# Editing a minibinder against lactoylglutathione lyase

The starting design is a helical binder of 90 residues, and its target is lactoylglutathione lyase. All structures and binding outcomes described here are computed predictions, not measurements.

Target sequence: MFPTHPHSQPVLTSVAAHLYVRDINASTGFFATKLGFTVDFVYGDPPFYAQVSRDNARLALRSMDESFFAEDIRQREDLLSASITLAGADEIKHLFLAYKAADVPIAQSLRTEPWQAQTFIVKDPDGNLILFAGPAD

Starting design: SEEVKKEIREENKEIVEELLEAIKPYMSRSHARAMKEIFMEGEVTEDIVERLLKQVKGAKKMAPDNPYVQEVAEELEKRVEKLLEKVKKL

Folding the sequences together gives this model.
Amino acid sequence: MFPTHPHSQPVLTSVAAHLYVRDINASTGFFATKLGFTVDFVYGDPPFYAQVSRDNARLALRSMDESFFAEDIRQREDLLSASITLAGADEIKHLFLAYKAADVPIAQSLRTEPWQAQTFIVKDPDGNLILFAGPAD
Amino acid sequence: SEEVKKEIREENKEIVEELLEAIKPYMSRSHARAMKEIFMEGEVTEDIVERLLKQVKGAKKMAPDNPYVQEVAEELEKRVEKLLEKVKKL
Repeated sequence: MFPTHPHSQPVLTSVAAHLYVRDINASTGFFATKLGFTVDFVYGDPPFYAQVSRDNARLALRSMDESFFAEDIRQREDLLSASITLAGADEIKHLFLAYKAADVPIAQSLRTEPWQAQTFIVKDPDGNLILFAGPAD
Repeated sequence: SEEVKKEIREENKEIVEELLEAIKPYMSRSHARAMKEIFMEGEVTEDIVERLLKQVKGAKKMAPDNPYVQEVAEELEKRVEKLLEKVKKL
């Protein structure tokens, strides 16, 4: 008979993607006015860090100086900075149309993927590519 | 007096150094340099100390799950509030 060692397992409670931006105020403005996010807080004097969120999606914005953006491999290789999932097929269609109507820069229009998903990609002012994914019809 | 102003400068410097050390994982070297320029390299005015208080309070929001930052920020908040009262009396 072995002794019992009832241990609580460590629980990972959350994650946030970190997007690198030139200007915290410009980026929080874009996420709030174009993408419908809430600016949860801004930190630094001058600002260098912010958190934005919409529903359960959370992003950290971190400023970098211009040398970070020189020869930007993210742009050259079409690297994603974040992926955000929506629960319903109608929801992702409606979000895409809302963003298009708001003139959000679209890097990939809404399309159906072979694995029964719908996706589109937006581009923020600093070249961050953000994929939105939801189920197919 | 100049002795009181020296005490204010020394306490302000200690507070800023402790804050920046506690939040070091959340900022770049250029961010730290910019904050030092604002808070340590000029006159310690009421406006500067009020801005510093905002940064100390904000550190708890930026690092909500970091017990070290929480503890340091709470202690520094008390020290900055006392510093602000000293500066207001100059």

Three binder helices meet a patch of target strands and loops. From helix 1, Ile23 rests on target Tyr43, and the Tyr26 backbone hydrogen-bonds to target Arg62. Loop residue Met27 joins His31 and Met35 of helix 2 around target Phe48, with His31 also bonding to target Ser63. Binder Ala34 touches target Pro46, while binder Ile38, Phe39, Arg51 and Gln55 surround target Asp45. Along helix 3, Gln55, Ala59 and Met62 lie against target Tyr43.

Each variant is made from the current lead, the best design so far, and compared with it. All edits are in the binder.

## Around target Tyr43, Asp45 and Arg62

What does p.Leu19Phe do in helix 1?

Result: It is expected to make little difference, and the current lead stands. Leucine only grazes target Tyr43, and so does phenylalanine, so the larger ring finds no new surface to cover.

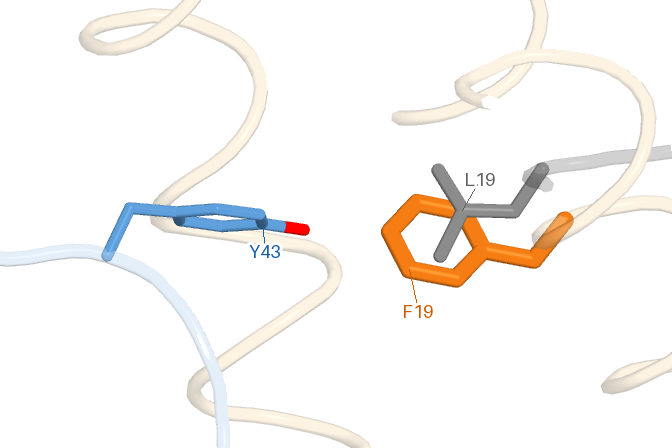
The p.Leu19Phe edit beside target Tyr43, with the old side chain gray, the new one orange and target residues blue. Only one of the repeated predictions is pictured each time, with dashes for its possible hydrogen bonds; the text goes by what most predictions agree on, which may be fewer bonds.

How does p.Ile38Val in helix 2 fare together with p.Asn66Asp in a loop?

Result: The pair is predicted to stabilize the complex and becomes the current lead. Valine, one carbon smaller, still packs on target Asp45, and binder position 66 has no lasting target contact before or after. The contacts do not explain the gain or show which edit supplies it.

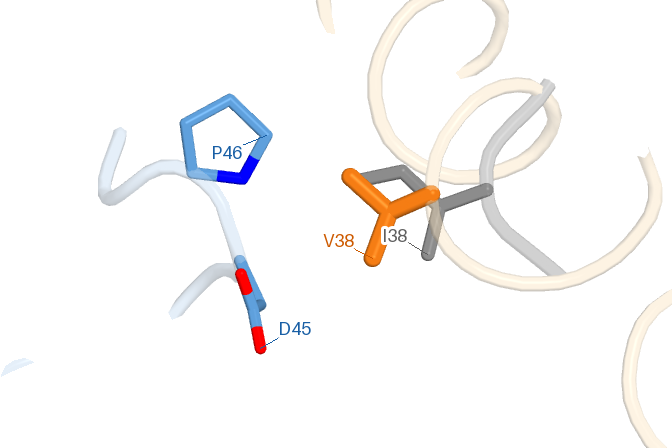
The p.Ile38Val edit with target Asp45 and Pro46.

What follows from p.Gln55His in helix 3?

Result: This edit is expected to hurt and is dropped. Histidine keeps glutamine's packing on target Tyr43, Gly44 and Asp45, and its hydrogen bonds to the first two. Elsewhere, binder Pro25 and Met35 gain contacts, while binder Ala34 leaves target Pro46. The stiffer ring may shift the binder, though the cause is uncertain.

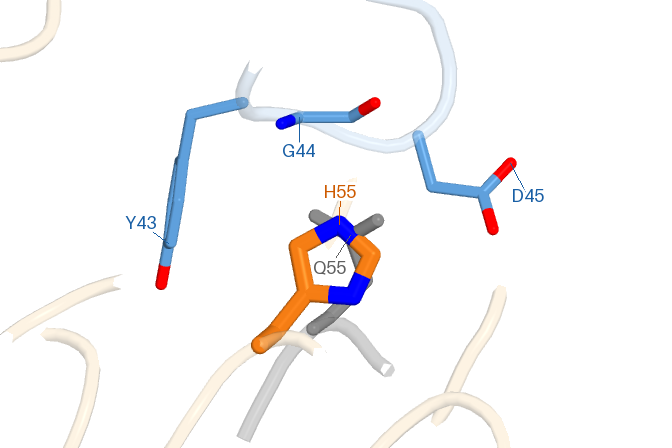
The p.Gln55His edit with target Tyr43, Gly44 and Asp45.

How does the complex respond to p.Tyr26Gln in helix 1?

Result: Predicted stability is essentially unchanged, so tyrosine stays. The hydrogen bond to target Arg62 comes from the binder's backbone, which probably explains why either side chain serves.

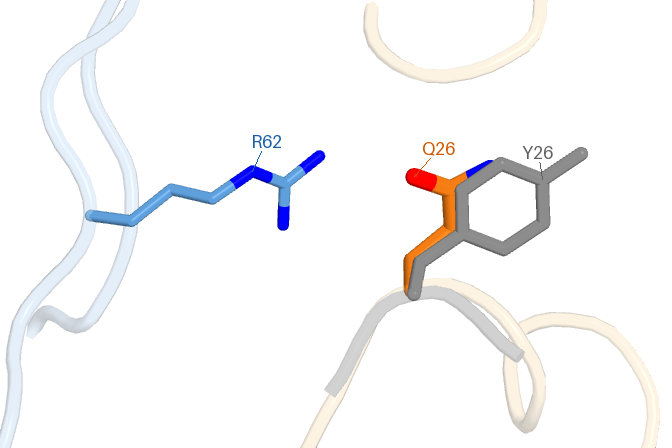
The p.Tyr26Gln edit with target Arg62.

## The surface from target Asp45 to Ser63

What does p.His31Asn do in helix 2?

Result: It is expected to help, and this variant takes over as the current lead. Asparagine keeps the packing on target Phe48 and a hydrogen bond to target Ser63, giving up histidine's bond to that serine's backbone. Binder Pro25 gains a backbone bond to target Arg62, and binder Ser28 meets target Met64. A shorter polar side chain may let the neighboring loop settle closer.

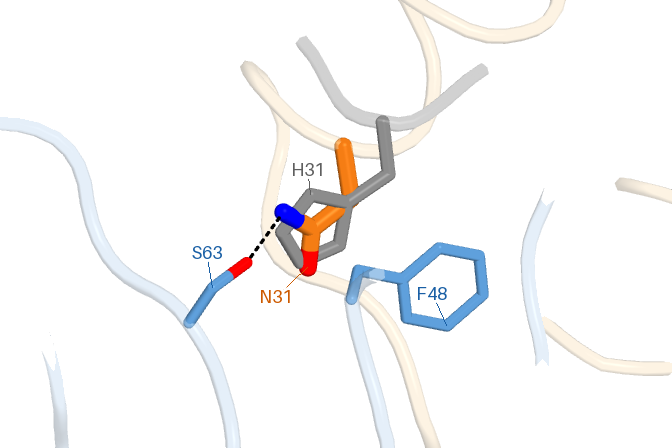
The p.His31Asn edit with target Phe48 and Ser63.

One helical turn along, what is the effect of p.Met35Leu?

Result: The edit is predicted to destabilize the complex and is set aside. Both side chains pack on target Phe48, and binder Tyr26 even gains contact with target Tyr49, so lost contacts are not the explanation. Flexible, unbranched methionine may simply fit the ring better.

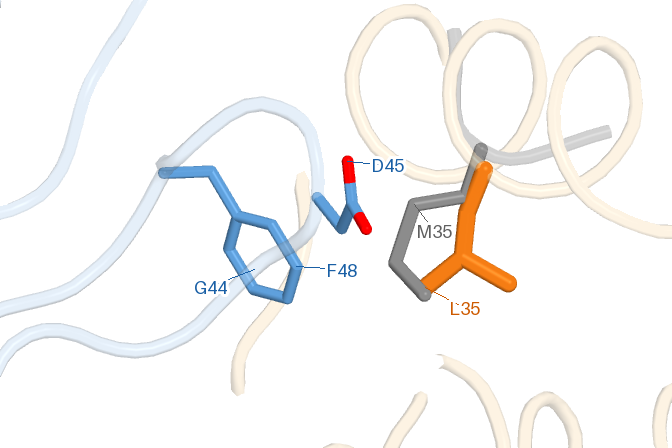
The p.Met35Leu edit with target Gly44, Asp45 and Phe48.

What happens with p.Arg51Tyr in helix 3?

Result: It is expected to hurt badly, and arginine stays. Its salt bridge to target Asp45 gives way to a glancing touch from tyrosine, and binder Gln55 stops packing on that aspartate too. A neutral ring cannot balance the carboxylate's charge, which likely accounts for the loss.

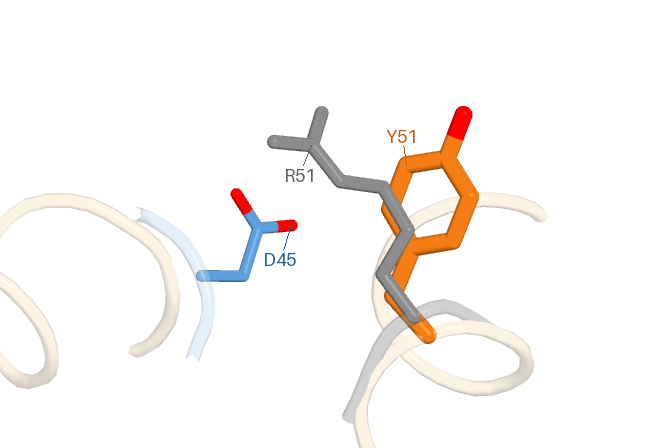
The p.Arg51Tyr edit with target Asp45.

How do p.Asn31Ile and p.Phe39Tyr, both in helix 2, fare together?

Result: Strong destabilization is predicted, and neither is kept. Isoleucine still packs on target Phe48 but has no polar group to bond with target Ser63. Tyrosine adds a hydrogen bond to target Asp45 while retaining phenylalanine's packing, but binder Val38 loses contact there. The missing serine bond is a plausible cause, though either edit could contribute.

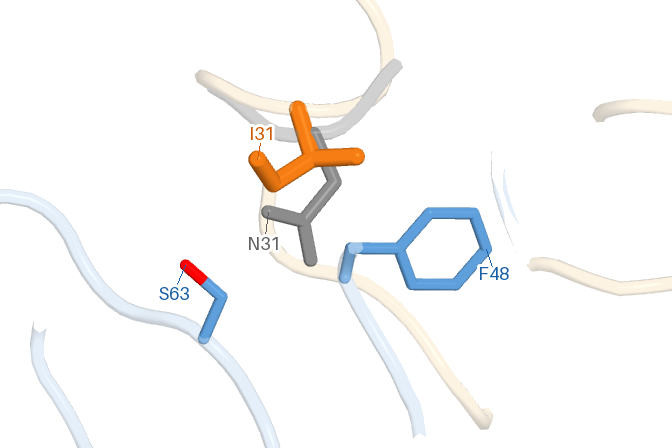
The p.Asn31Ile edit with target Phe48 and Ser63.

What comes of p.Val38Arg in helix 2 with p.Ala59Glu in helix 3?

Result: The pair is expected neither to help nor to hurt, leaving the current lead in place. Arginine keeps valine's packing on target Asp45 and adds a salt bridge, whereas glutamate only brushes target Tyr43, where alanine packs. Binder Tyr26 and Met35 also gain contacts. Gains and losses may cancel, or each may matter little.

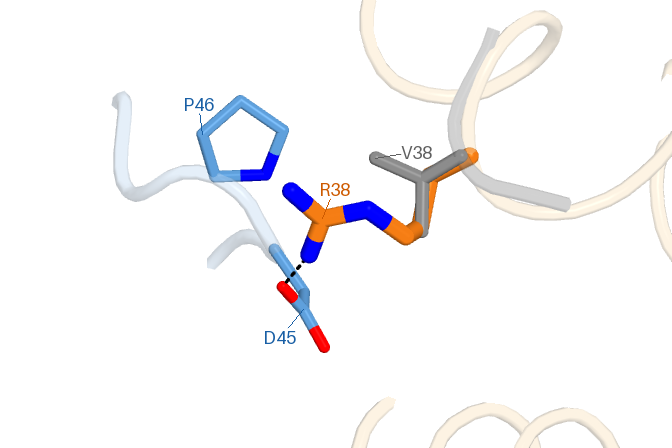
The p.Val38Arg edit with target Asp45 and Pro46.

## Facing target Phe41, Tyr43 and Phe48

What happens when p.Asn31Trp accompanies p.Gln55Phe?

Result: The variant is predicted to destabilize the complex severely and is discarded. It has no reliable pose, so its contacts are unknown. Bulky aromatics replace the binder amides that bond to target Ser63 and the backbone of target Gly44, so crowding and lost hydrogen bonds are both possible.

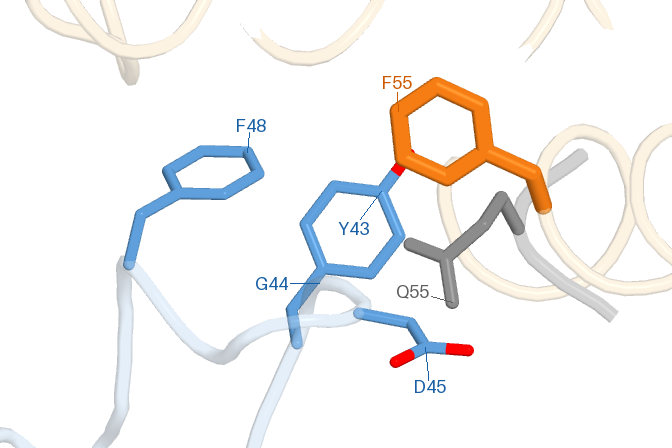
The p.Gln55Phe edit with target Tyr43, Gly44, Asp45 and Phe48.

What is the effect of p.Met27Trp in the loop after helix 1, combined with p.Lys61Ile in helix 3?

Result: These edits are expected to help, and both enter the current lead. Tryptophan takes over methionine's packing on target Phe48, and isoleucine packs on target Phe41, which lysine hardly reaches. Binder Tyr26 also meets target Tyr49. Both new side chains offer nonpolar surface to aromatic rings, a likely benefit, but their shares cannot be separated.

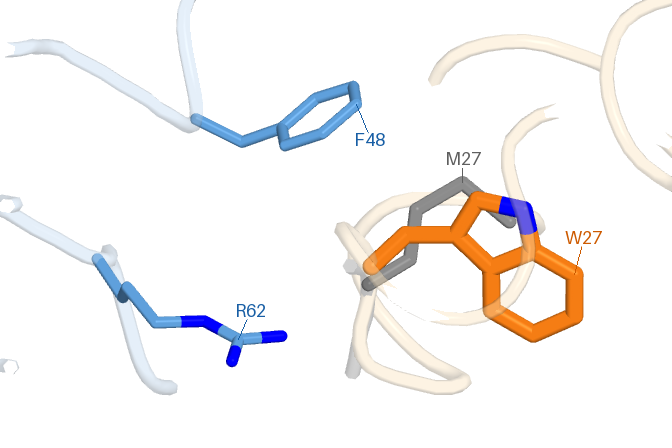
The p.Met27Trp edit with target Phe48 and Arg62.

How does p.Ile23Met in helix 1 fare with p.Gln55Lys?

Result: The combination is expected to hurt greatly and is not adopted. No trustworthy placement of the binder emerges. Both original residues pack on target Tyr43, so the edits may disturb that ring from two helices at once. Lysine also lacks glutamine's amide, although neither edit can be singled out.

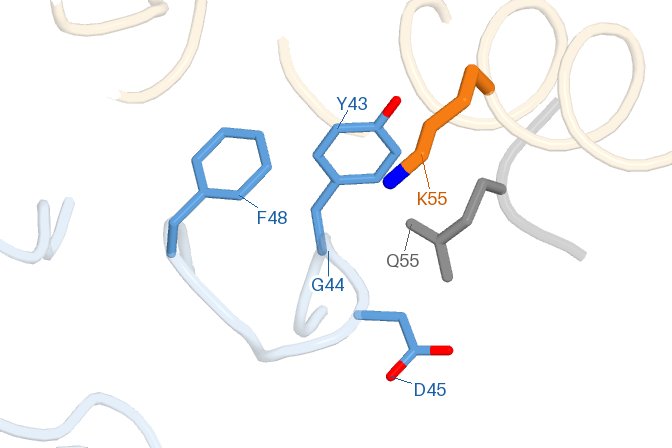
The p.Gln55Lys edit with target Tyr43, Gly44, Asp45 and Phe48.

What do p.Phe39Ile in helix 2 and p.Met62Arg in helix 3 do together?

Result: They are predicted to destabilize the complex sharply, so the current lead holds. The binding pose becomes uncertain. Binder Met62 normally nestles among target Phe41, Tyr43 and Tyr49, where a long charged side chain may fit poorly. Removing binder Phe39's ring from beside target Asp45 could matter as well.

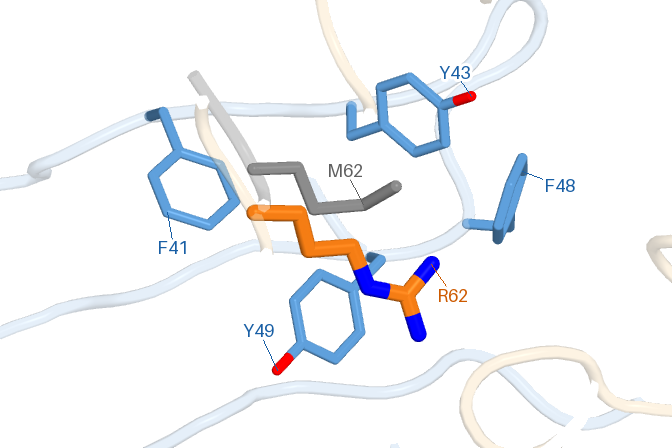
The p.Met62Arg edit with target Phe41, Tyr43, Phe48 and Tyr49.

## The target Asp45 loop and its neighboring strands

What follows from the adjacent edits p.Val38Trp and p.Phe39Arg?

Result: This variant is expected to hurt considerably and is dropped. Tryptophan retains packing on target Asp45 and adds a hydrogen bond to its backbone. Arginine, despite its charge, scarcely reaches the aspartate on which phenylalanine packs. Every variant that replaces binder Phe39 fares much worse, suggesting that the ring matters, but each carries a second edit.

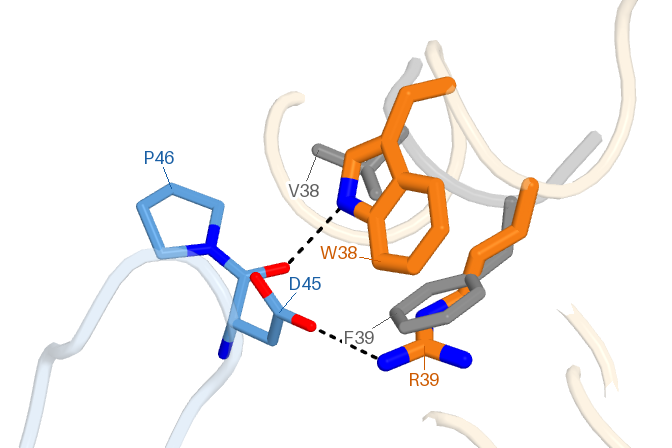
The p.Val38Trp and p.Phe39Arg edits with target Asp45 and Pro46.

How does the complex respond to p.Leu19Ile with p.Ala59Gly?

Result: Destabilization is predicted, and neither edit is retained. Binder position 19 still only skims target Tyr43, glycine loses alanine's packing on it, and binder Met35 leaves target Phe48. Since the variant with Glu59 also loses that tyrosine packing without a net cost, glycine's tendency to loosen helices may be the better explanation. An effect of isoleucine remains possible.

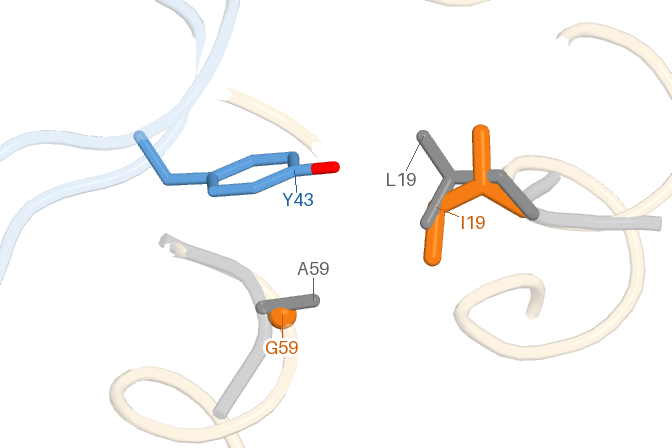
The p.Ala59Gly and p.Leu19Ile edits with target Tyr43.

What does p.Ile61Val do in helix 3?

Result: It is expected to be about neutral, and isoleucine stays. Both residues pack on target Phe41, so the smaller branched side chain appears sufficient.

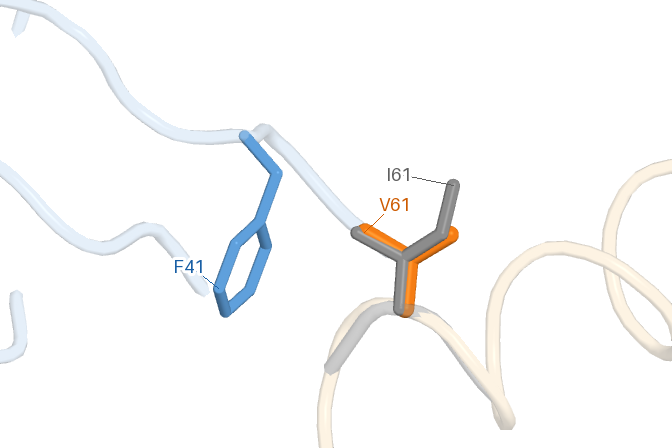
The p.Ile61Val edit with target Phe41.

What comes of pairing p.Gln55Ile with p.Met62Trp?

Result: A large loss of stability is predicted, and the pair is set aside. The variant has no dependable pose. Isoleucine cannot make glutamine's side-chain hydrogen bond, and rigid tryptophan may crowd the space methionine fills among target Phe41, Tyr43 and Tyr49. Either could be responsible.

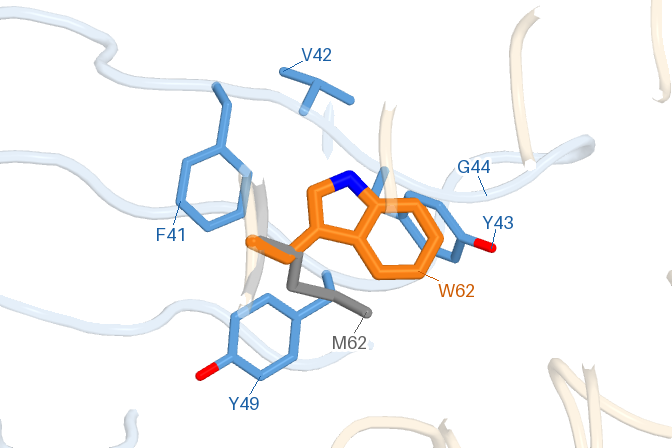
The p.Met62Trp edit, with the variant overlaid on the earlier design's pose, beside target Phe41, Tyr43 and Tyr49.

How do p.Asn31Gln and p.Val38Thr fare together in helix 2?

Result: They are expected to hurt, so the current lead is unchanged. Both keep their packing, glutamine keeps the bond to target Ser63, and new hydrogen bonds reach the backbones of target Ser63 and Asp45. However, binder Pro25 loses its bond to target Arg62. Glutamine recreates the contacts of the original histidine, hinting that asparagine's shorter reach suits this spot, though threonine may share the cost.

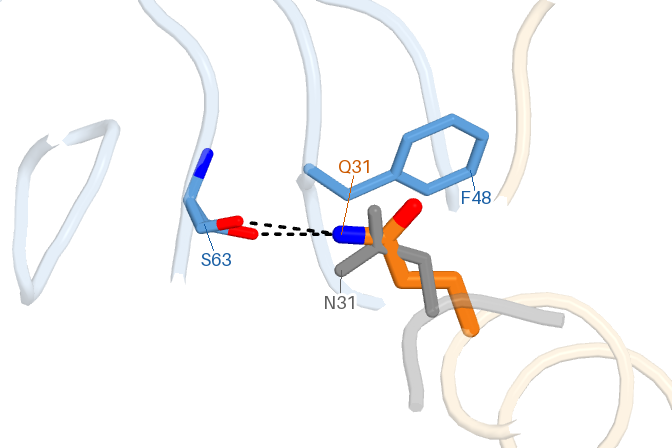
The p.Asn31Gln edit with target Phe48 and Ser63.

## The whole interface

The best design overall carries p.Met27Trp, p.His31Asn, p.Ile38Val, p.Lys61Ile and p.Asn66Asp. It is predicted to form a much more stable complex than the starting design, with a confidently modelled interface that also includes a hydrogen bond from binder Ser30 to target Asp65.

Final design: SEEVKKEIREENKEIVEELLEAIKPYWSRSNARAMKEVFMEGEVTEDIVERLLKQVKGAKIMAPDDPYVQEVAEELEKRVEKLLEKVKKL

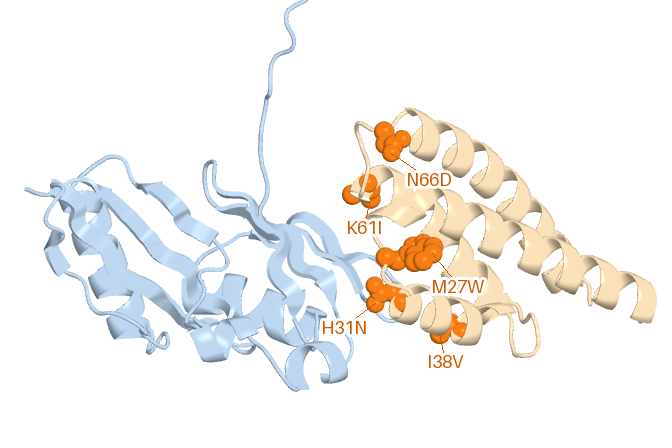
The final complex, with the target pale blue, the binder pale orange and the side chains that differ from the start as orange spheres.

The predictions favor nonpolar cover for the target's aromatic rings: binder Trp27 and Met35 on Phe48, isoleucine or valine at binder position 61 on Phe41, and binder Ile23 and Met62 on Tyr43. They also favor a few well-placed polar groups, with binder Arg51 pairing with target Asp45, Gln55 bonding to the backbone of target Gly44, and a short Asn31 reaching target Ser63. Binder Val38 and Phe39 complete the packing around the aspartate, while positions 19 and 26 tolerate the single edits tried.

The clearest things to avoid are removing the charge at binder position 51, leucine at 35 and histidine at 55. Paired edits also caution against replacing binder Phe39 or Met62, larger or nonpolar residues at 31, and glycine at 59. An added hydrogen bond or salt bridge does not by itself ensure stronger predicted binding.